# Substitutions in an antibody Fv directed at a bacterial endonuclease domain-containing protein

The target, a bacterial endonuclease domain-containing protein: MDKITRDKARELRHHPTPQERKLWQYLRGRRLGGFRFRRQHPVGPYILDFYCCERRLAVELDSSQHSFPEHGERDSDRSQTLQAEGIRVLRFWNLDIDRRLQVVAEEIFRALEEV

The starting Fv, numbered sequentially along each chain: VH: EVQLVQSGPELKKPGASVKVSCKASGYTYTLDYINWVRQAPGQGLEWMGWISLNSGGPTYADDFKGRFVFSLDTSVSTAYLQISSLKAEDTAVYYCERISRDYNWGQGTLVTVSS VL: DIQVTQSPSSLSASVGDRVTITCITSTDTLGDTNWYQQKPGKVPKLLISGASYLEPGVPSRFSGSGSGTDFTLTISSLQPEDVATYYCLQDYLFGGTFGQGTKVEIK

Modelled complex:
Amino acid sequence: MDKITRDKARELRHHPTPQERKLWQYLRGRRLGGFRFRRQHPVGPYILDFYCCERRLAVELDSSQHSFPEHGERDSDRSQTLQAEGIRVLRFWNLDIDRRLQVVAEEIFRALEEV
Amino acid sequence: EVQLVQSGPELKKPGASVKVSCKASGYTYTLDYINWVRQAPGQGLEWMGWISLNSGGPTYADDFKGRFVFSLDTSVSTAYLQISSLKAEDTAVYYCERISRDYNWGQGTLVTVSS
Amino acid sequence: DIQVTQSPSSLSASVGDRVTITCITSTDTLGDTNWYQQKPGKVPKLLISGASYLEPGVPSRFSGSGSGTDFTLTISSLQPEDVATYYCLQDYLFGGTFGQGTKVEIK
Repeated sequence: MDKITRDKARELRHHPTPQERKLWQYLRGRRLGGFRFRRQHPVGPYILDFYCCERRLAVELDSSQHSFPEHGERDSDRSQTLQAEGIRVLRFWNLDIDRRLQVVAEEIFRALEEV
Repeated sequence: EVQLVQSGPELKKPGASVKVSCKASGYTYTLDYINWVRQAPGQGLEWMGWISLNSGGPTYADDFKGRFVFSLDTSVSTAYLQISSLKAEDTAVYYCERISRDYNWGQGTLVTVSS
Repeated sequence: DIQVTQSPSSLSASVGDRVTITCITSTDTLGDTNWYQQKPGKVPKLLISGASYLEPGVPSRFSGSGSGTDFTLTISSLQPEDVATYYCLQDYLFGGTFGQGTKVEIK
């Protein structure tokens, strides 16, 4: 893990989005099923919004629900890299956090319980 | 836009069973839940539970554990509520609500339990 | 189980009045309260999700606020078409609880 990525991860932890703060209240302190999450976890050149090492589960929040497909192509390279590391990724829109946080939390919990 | 169409009204005797259907038309998102809500005549709304369209995992409110079973048939985009050993107090309108990006209610299914 | 106390159970107000309905939960669930409107003879309609998010197509006179255990639905200027019963639904992990409802009428 290079120093530039670690320094960026530290900076991001100090400036969370409102949606990141809201979800973190549910995840911090092993509140969701006893699993530990870390914020802004670096993996190679990428930084994961939330990461549970015990289950190799990343949770990513996206700010744009009306983005065009080119956003998905960039995420495909990221997804392939994370998949090679054995990391599962759940993605939610920021609007999902604003409107239905409980649904998001339950989906994350169900993913943590899968074997 | 997704629409939910429920099966028609049911008249049943005590001790019988009923199966209410809730068919979704249109596009289905992976982060979706079907909420089941009942309303007895002249009464308020009562949350019965929900079922994940992604995993098929049901969650029941305490008062609805037992005789009430939620299920899915994804091949026909339909959620089901089955009530066994019907009692007179089960007389109510039963609603399905899709918990997704667009919240939609079914039209309700009146189940009448009468000798 | 989480208890949700909705108040008042009914109210009568004039057109243009500010109306406030409250829901208090027995504990902080970290979840959100949703607000539903049910007009006589109609299916319920979601007005507010996530305590404060105004759903598309809902008039801006409706607003939601609150956190923790105390949640509020406000109608800034009551209109004749707002005659309905209003329900809060407190969502929490693997659960949900409706308040008992508030019937709103015009004087």

All structures and binding outcomes here were computed predictions, not assay measurements.

## 1. VH 31 and VL 92

VH p.Leu31Ser + VL p.Tyr92Ile was predicted to weaken binding greatly relative to the starting design, which remained the template. VH Leu31 had rested against target Phe92, Arg100, Val103 and Glu107, while the VL Tyr92 backbone hydrogen-bonded to target Gln102. The variant could not be placed reliably on the target. Small, polar serine may have covered the partly hydrophobic patch poorly, but neither substitution was tested alone.

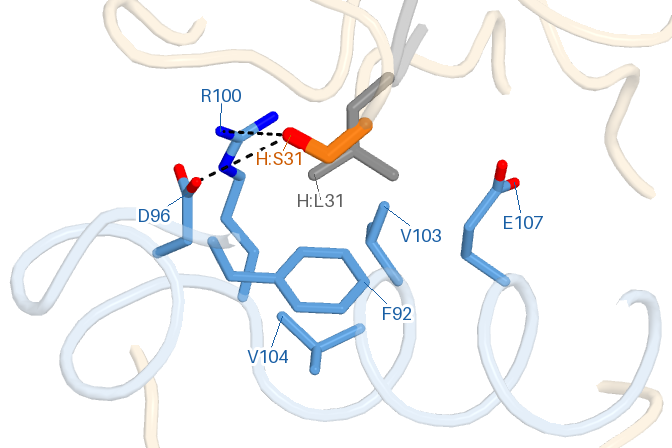
VH p.Leu31Ser, with the old side chain gray, the new one orange, and target residues including Phe92, Arg100 and Val103 blue. The close-ups each come from a single predicted structure, whose polar contacts are dashed; only those that persist from model to model count as bonds in the text.

## 2. VL 55 and 94

VL p.Glu55Gln + p.Phe94Leu scored far below the template. VL Glu55 had formed a salt bridge with target Arg99, and VL Phe94 had lain against target Glu106 and Phe109. Glutamine removed the charge and leucine the aromatic ring. Either loss could have mattered, but there was no dependable complex to inspect.

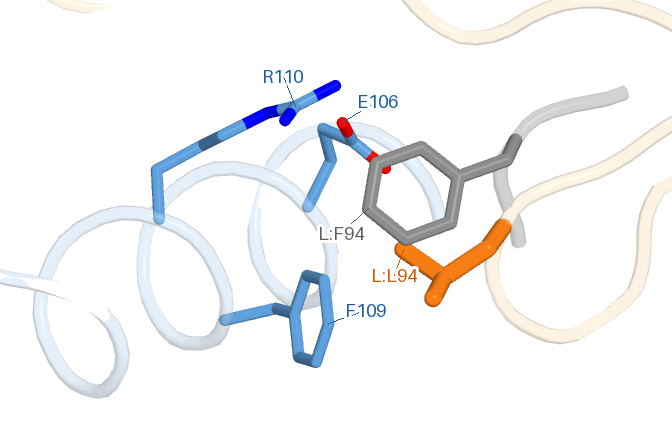
VL p.Phe94Leu beside target Glu106, Phe109 and Arg110.

## 3. VH 57 and 101

VH p.Gly57Ala + p.Arg101Pro was predicted to be severely damaging. Both original residues had made backbone hydrogen bonds, VH Gly57 to target Arg110 and VH Arg101 to target Arg99, and VH Arg101 also leaned on target Trp93. The variant's binding mode was uncertain. Alanine allows fewer conformations than glycine, and proline is rigid and lacks an amide hydrogen, so either may have distorted its loop.

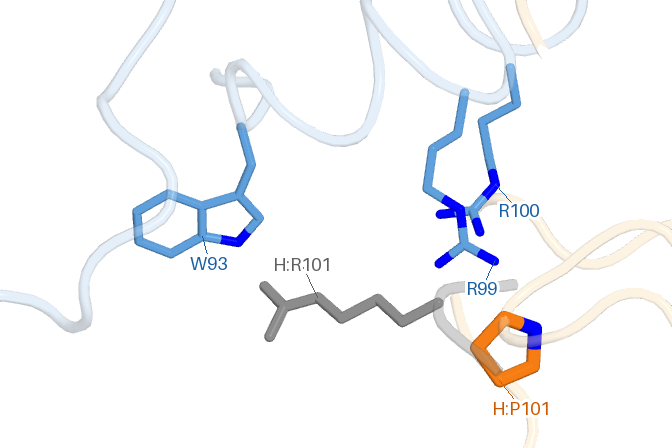
VH p.Arg101Pro near target Trp93, Arg99 and Arg100.

## 4. VL 53, 91 and 93

With VL p.Tyr53Val + p.Asp91Glu + p.Leu93Asp, binding was predicted to weaken sharply. VL Tyr53 had contacted target Leu95 and Arg99, VL Asp91 target Gln102, and VL Leu93 target Leu32, Ala105 and Glu106. No trustworthy arrangement emerged. One plausible cost was putting a carboxylate at VL 93, between hydrophobic target residues and another negative charge.

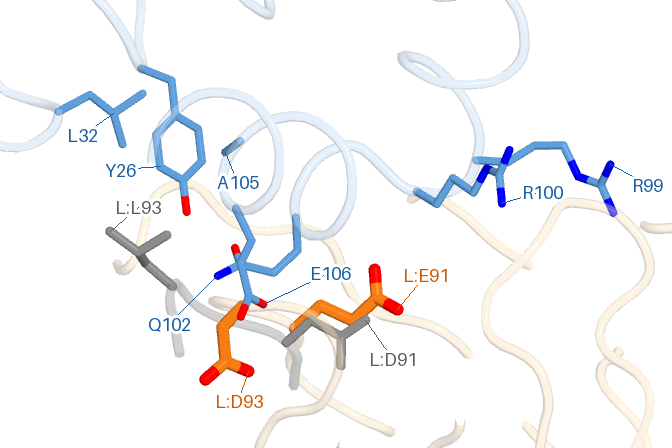
VL p.Leu93Asp + p.Asp91Glu overlaid on the template's pose, near target Leu32, Gln102 and Glu106.

## 5. VL 50, 53 and 92

VL p.Gly50Glu + p.Tyr53Glu + p.Tyr92Leu was predicted to impair binding heavily. VL Gly50 had shared a backbone-to-backbone hydrogen bond with target Arg99, on which VL Tyr53 also rested. Glutamates might seem suited to an arginine, but they may have crowded this close approach and given up aromatic packing. The new contacts, including those of VL Leu92, could not be established.

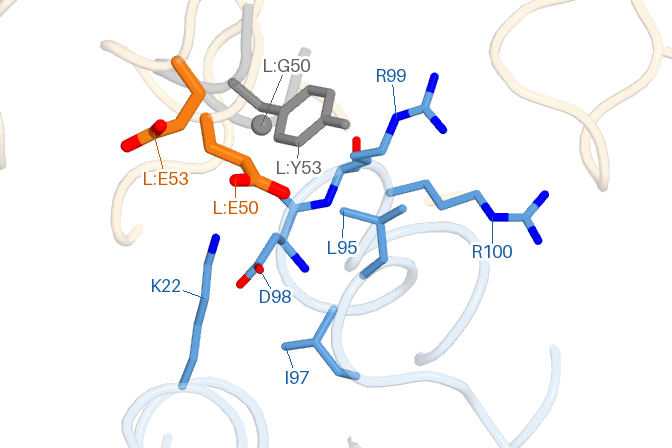
VL p.Tyr53Glu + p.Gly50Glu overlaid on the template's pose, near target Leu95, Asp98 and Arg99.

## 6. VH 31 and 55, VL 91

VH p.Leu31Pro + VH p.Ser55Thr + VL p.Asp91Leu was predicted to improve binding and became the template. VH Pro31 kept leucine's contacts with target Phe92, Arg100 and Val103, though not Glu107. VH Thr55, like serine, only grazed target Arg110, and VL Leu91 still met target Gln102.

Meanwhile VL Asp32 traded its salt bridge with target Lys22 for contact with target Arg100 and Leu101, including a hydrogen bond to the Leu101 backbone. A stiffer VH loop or the removal of an interfacial charge could have helped, but the effects were not separated.

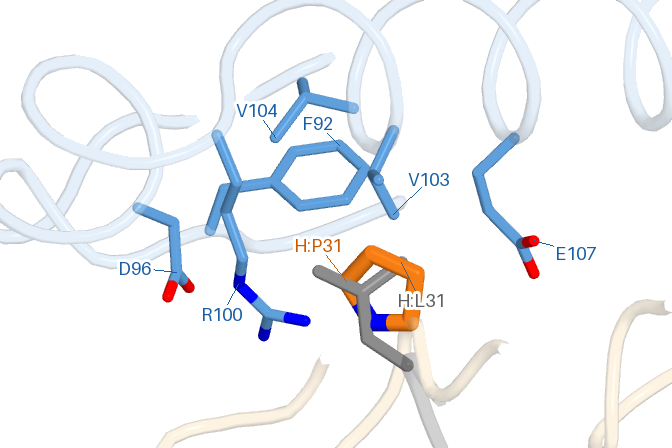
VH p.Leu31Pro with target Phe92, Arg100, Val103 and Glu107.

## 7. VL 30 and 55

VL p.Leu30His + p.Glu55Asp scored below the new template. VL His30 retained contact with target Tyr26, added a backbone hydrogen bond to it and reached target Gln25. The shorter VL Asp55 preserved the salt bridge to target Arg99. Elsewhere, VH Thr59 lost its hydrogen bond to target Arg110, but the contacts did not clearly explain the decline.

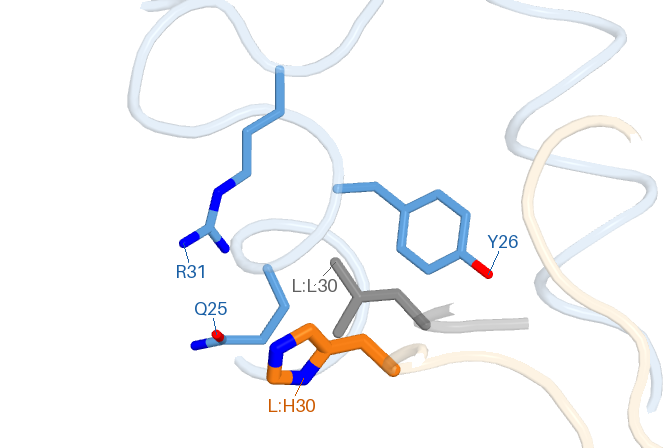
VL p.Leu30His beside target Gln25, Tyr26 and Arg31.

## 8. VH 31 and 53, VL 91

VH p.Pro31Leu + VH p.Leu53Met + VL p.Leu91Ile was predicted to be tolerated, without displacing the template. The restored VH Leu31 added contact with target Asp96 and Glu107, VH 53 had no lasting partner in either form, and VL Ile91 stayed against target Gln102. The VL Leu30 backbone gained a hydrogen bond to target Gln102, while VH Thr59 lost one to target Arg110. Proline thus appeared dispensable at VH 31.

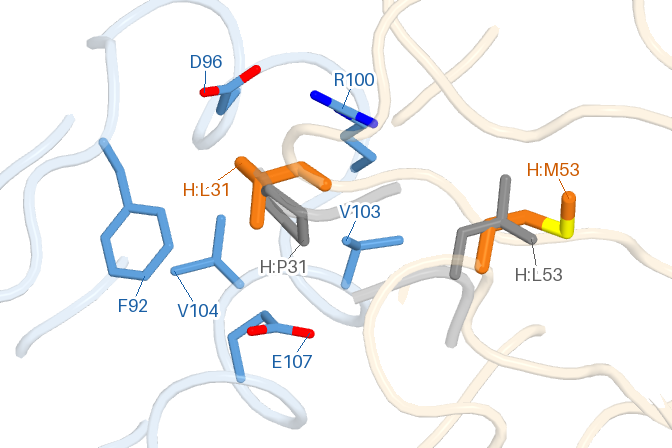
VH p.Pro31Leu + p.Leu53Met with target Phe92, Asp96, Arg100 and Glu107.

## 9. VL 49, 50 and 93

A large loss of binding was predicted for VL p.Ser49Gly + p.Gly50Trp + p.Leu93Phe. In the template, VL Ser49 sat against target Arg99, VL Gly50 skimmed target Lys22, Asp98 and Arg99, and VL Leu93 contacted target Leu32 and Glu106. The new rings may have been too bulky, although no reliable structure was available to show this.

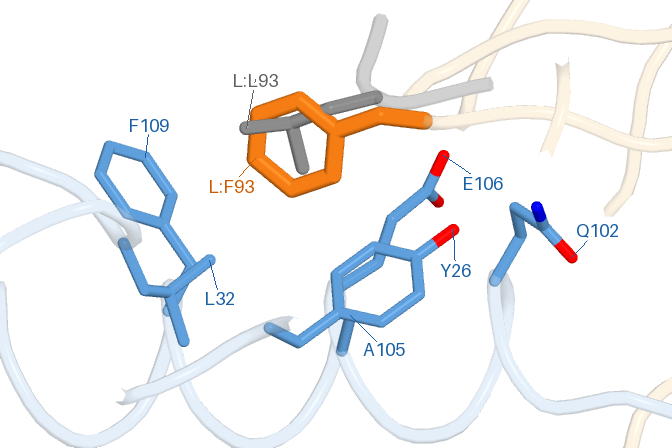
VL p.Leu93Phe among target Leu32, Gln102, Ala105 and Glu106.

## 10. VH 52 and 55, VL 55

VH p.Ser52Tyr + VH p.Thr55Tyr + VL p.Glu55Gln fell far below the template. Both tyrosines reached target Arg110 from previously marginal positions. However, the VL 55 salt bridge to target Arg99 became a hydrogen bond, and VH Pro31 lost its hold on target Phe92 and Arg100. Extra packing at the edge apparently did not repay these losses.

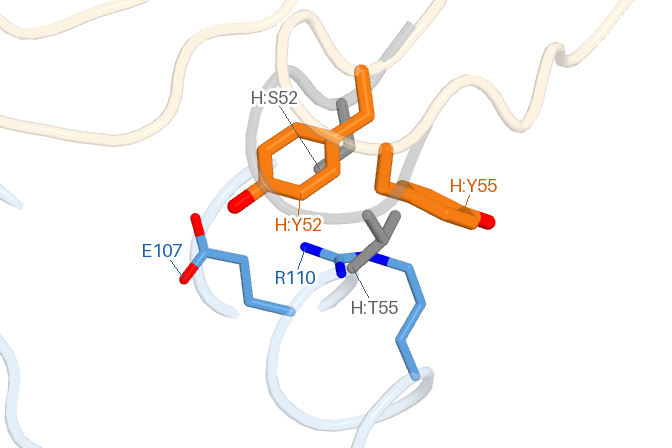
VH p.Ser52Tyr + p.Thr55Tyr beside target Glu107 and Arg110.

## 11. VH 30 and VL 53

VH p.Thr30Lys + VL p.Tyr53Val scored about level with the template, which was kept. VH Lys30 stayed peripheral, brushing target Arg100 and Glu107. VL Val53 maintained contact with target Arg99 and exchanged target Leu95 for Asp98. A ring therefore seemed unnecessary at VL 53, which pointed toward the other substitutions in variant 4, albeit on a different template.

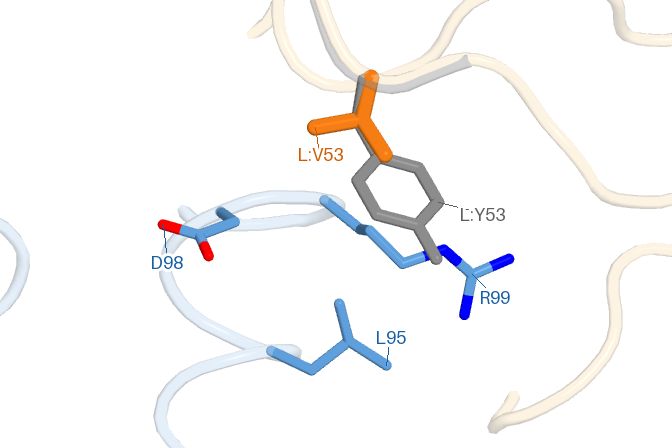
VL p.Tyr53Val near target Leu95, Asp98 and Arg99.

## 12. VL 50, 92 and 93

VL p.Gly50Phe + p.Tyr92Phe + p.Leu93Ile was predicted to be highly damaging. VL Phe50 met target Lys22 and Leu101, and VL Phe92 kept the backbone bond to target Gln102, but VL Ile93 left target Leu32 and Glu106 for Tyr26. VH Pro31 and Ile99 lost backbone bonds to target Arg100, and VH Tyr103 lost its packing against target Arg99. These distant losses suggested that the whole Fv had shifted.

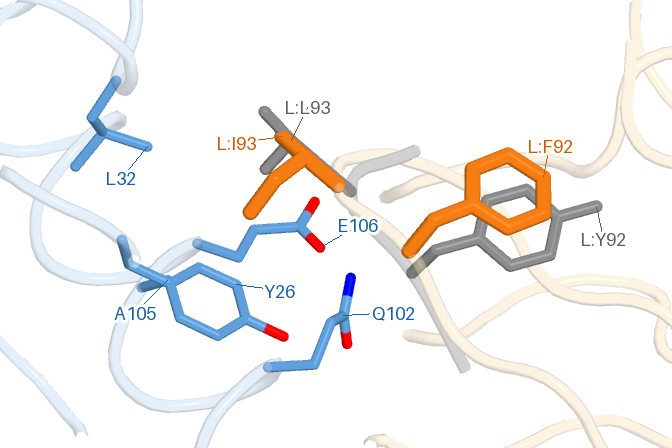
VL p.Leu93Ile + p.Tyr92Phe with target Tyr26, Leu32, Gln102 and Glu106.

## 13. VH 100, VL 91 and 92

For VH p.Ser100Ile + VL p.Leu91Ile + VL p.Tyr92Leu, predicted binding weakened greatly. VH Ser100 had lightly touched target Arg100, and both VL residues had engaged target Gln102. The variant's contacts were unresolved. Since VL Ile91 was tolerated in variant 8, the added bulk at VH 100 and leucine at VL 92 were the likelier causes.

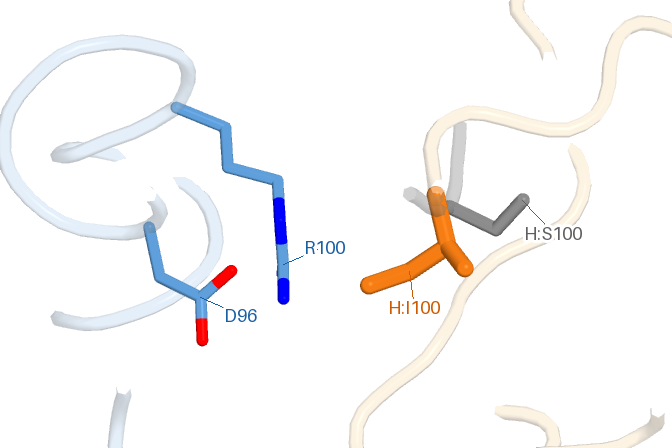
VH p.Ser100Ile near target Asp96 and Arg100.

## 14. VH 54 and VL 50

VH p.Asn54Phe + VL p.Gly50Leu was predicted to impair binding. VH Phe54 lost asparagine's faint contact with target Glu107. VL Leu50 lay along target Asp98 through Leu101, and VL Leu91 gained a backbone bond to target Gln102. However, VH Ile99 lost its hydrogen bond to target Arg100, VL Asp32 its packing there, and VH Tyr103 its packing against target Arg99. Filling the space beside glycine may have pushed these partners apart.

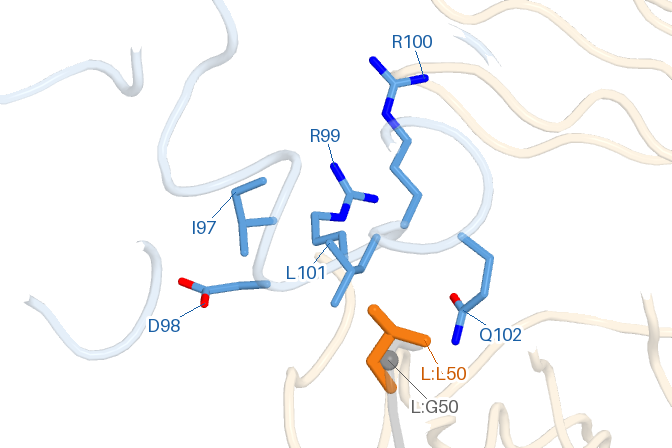
VL p.Gly50Leu alongside target Ile97 through Gln102.

## 15. VH 99 and 103

VH p.Ile99Val + p.Tyr103Gln left predicted binding about unchanged and was not carried forward. VH Val99 gave up isoleucine's packing and backbone bond with target Arg100. VH Gln103 likewise lost tyrosine's packing against target Arg99 and the hydrogen bond to its backbone. The contacts did not explain why this cost so little, a warning against blaming variants 12 and 14 on these interactions alone.

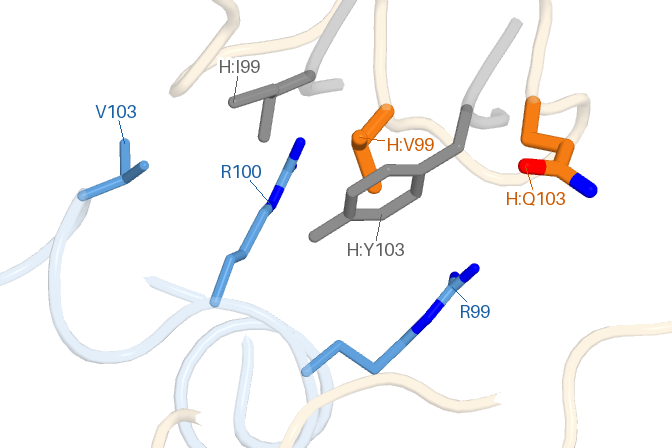
VH p.Ile99Val + p.Tyr103Gln with target Arg99, Arg100 and Val103.

## 16. VH 55 and 103, VL 92

VH p.Thr55Arg + VH p.Tyr103His + VL p.Tyr92Ala was predicted to be tolerated, and the template stood. Reaching farther than threonine, VH Arg55 lay against target Glu107, Arg110 and Ala111 and formed salt bridges with target Glu107 and Glu114. VH His103 and VL Ala92 lost the hydrogen bonds to target Arg99 and Gln102, respectively, keeping only glancing contact. Gains and losses may have cancelled.

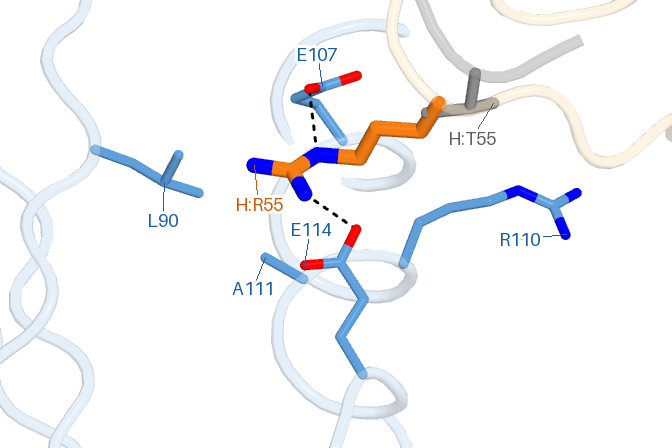
VH p.Thr55Arg beside target Glu107, Arg110, Ala111 and Glu114.

## 17. VH 33 and 103

VH p.Tyr33Trp + p.Tyr103Phe was predicted to strengthen binding, and both substitutions entered the template. VH Trp33 preserved tyrosine's contact with target Val103 and hydrogen bond to target Glu107, while spreading across Glu106, Glu107 and Arg110 on the same helix. VH Phe103, lacking a hydroxyl, lost the bond to the target Arg99 backbone but rested on both Arg99 and Arg100.

VH Ser100 gained a backbone bond to target Arg100, and VH Trp50 lost its hydrogen bond to target Glu106. Broader aromatic packing plausibly helped, though neither substitution was isolated.

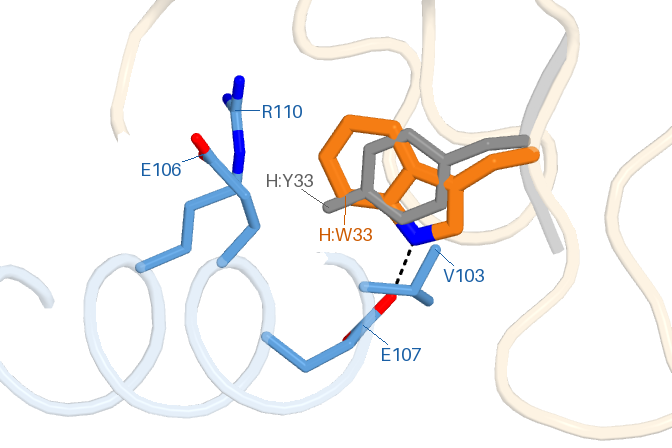
VH p.Tyr33Trp with target Val103, Glu106, Glu107 and Arg110.

## 18. VH 54, 101 and 103

VH p.Asn54Asp + p.Arg101His + p.Phe103Leu scored below that template. VH Asp54 found no stable partner, VH His101 lost the backbone bond to target Arg99, and VH Leu103 merely brushed that arginine. VH Pro31 also came away from target Arg100 and Val103. New packing of VH Trp33 against target Arg100, and hydrogen bonds from VH Trp50 and Ser52 to target Glu106 and Glu107, apparently did not compensate.

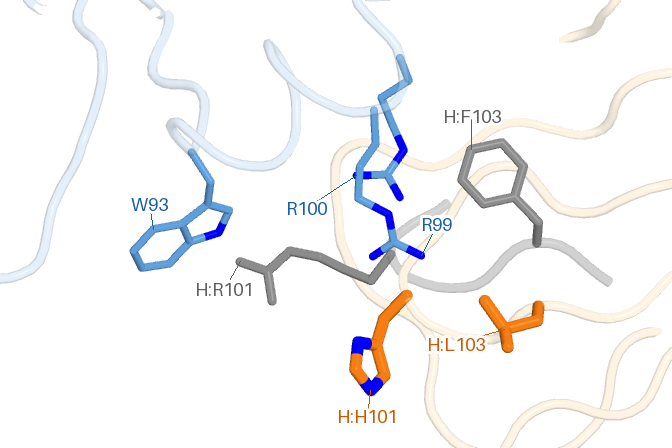
VH p.Arg101His + p.Phe103Leu near target Trp93, Arg99 and Arg100.

## The resulting design and what the predictions favored

The best design was variant 17: VH: EVQLVQSGPELKKPGASVKVSCKASGYTYTPDWINWVRQAPGQGLEWMGWISLNTGGPTYADDFKGRFVFSLDTSVSTAYLQISSLKAEDTAVYYCERISRDFNWGQGTLVTVSS VL: DIQVTQSPSSLSASVGDRVTITCITSTDTLGDTNWYQQKPGKVPKLLISGASYLEPGVPSRFSGSGSGTDFTLTISSLQPEDVATYYCLQLYLFGGTFGQGTKVEIK

It carried VH p.Leu31Pro + p.Tyr33Trp + p.Ser55Thr + p.Tyr103Phe and VL p.Asp91Leu. It scored far above the start, and its interface was predicted with moderate confidence.

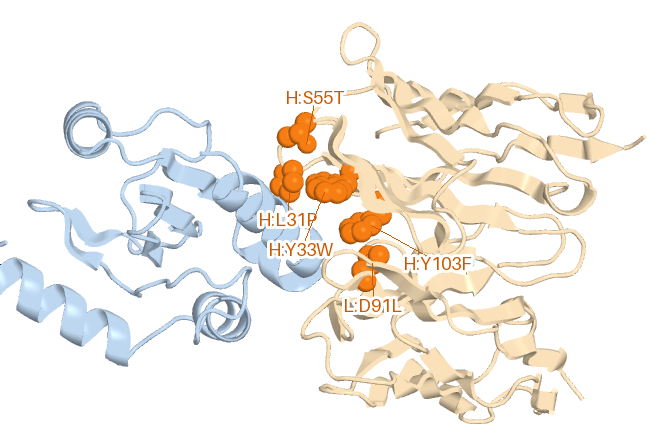
The whole final complex, with the target pale blue, the binder pale orange and side chains that differ from the start as orange spheres.

The predictions favored a binder that covered the target from Arg99 to Arg110. Along the helix, this meant proline or leucine at VH 31, tryptophans at VH 33 and 50, leucine or isoleucine at VL 91, and the original hydrophobic VL Leu93 and Phe94. Target Arg99 and Arg100 were held by the backbone of VH 99 to 101, the charge of VL Glu55 and the ring of VH Phe103, although polar residues were tolerated at VH 103 on an earlier template. VL Asp32 supplied hydrogen bonds to the adjoining target backbone.

The predictions argued against enlarging VL Gly50 or replacing VL Glu55, VL Leu93, VH Asn54 or VH Arg101. Every such variant scored below its template, though always with other substitutions present. Added contacts alone were a poor guide: the favored variants extended the interface while leaving most of the existing grip in place.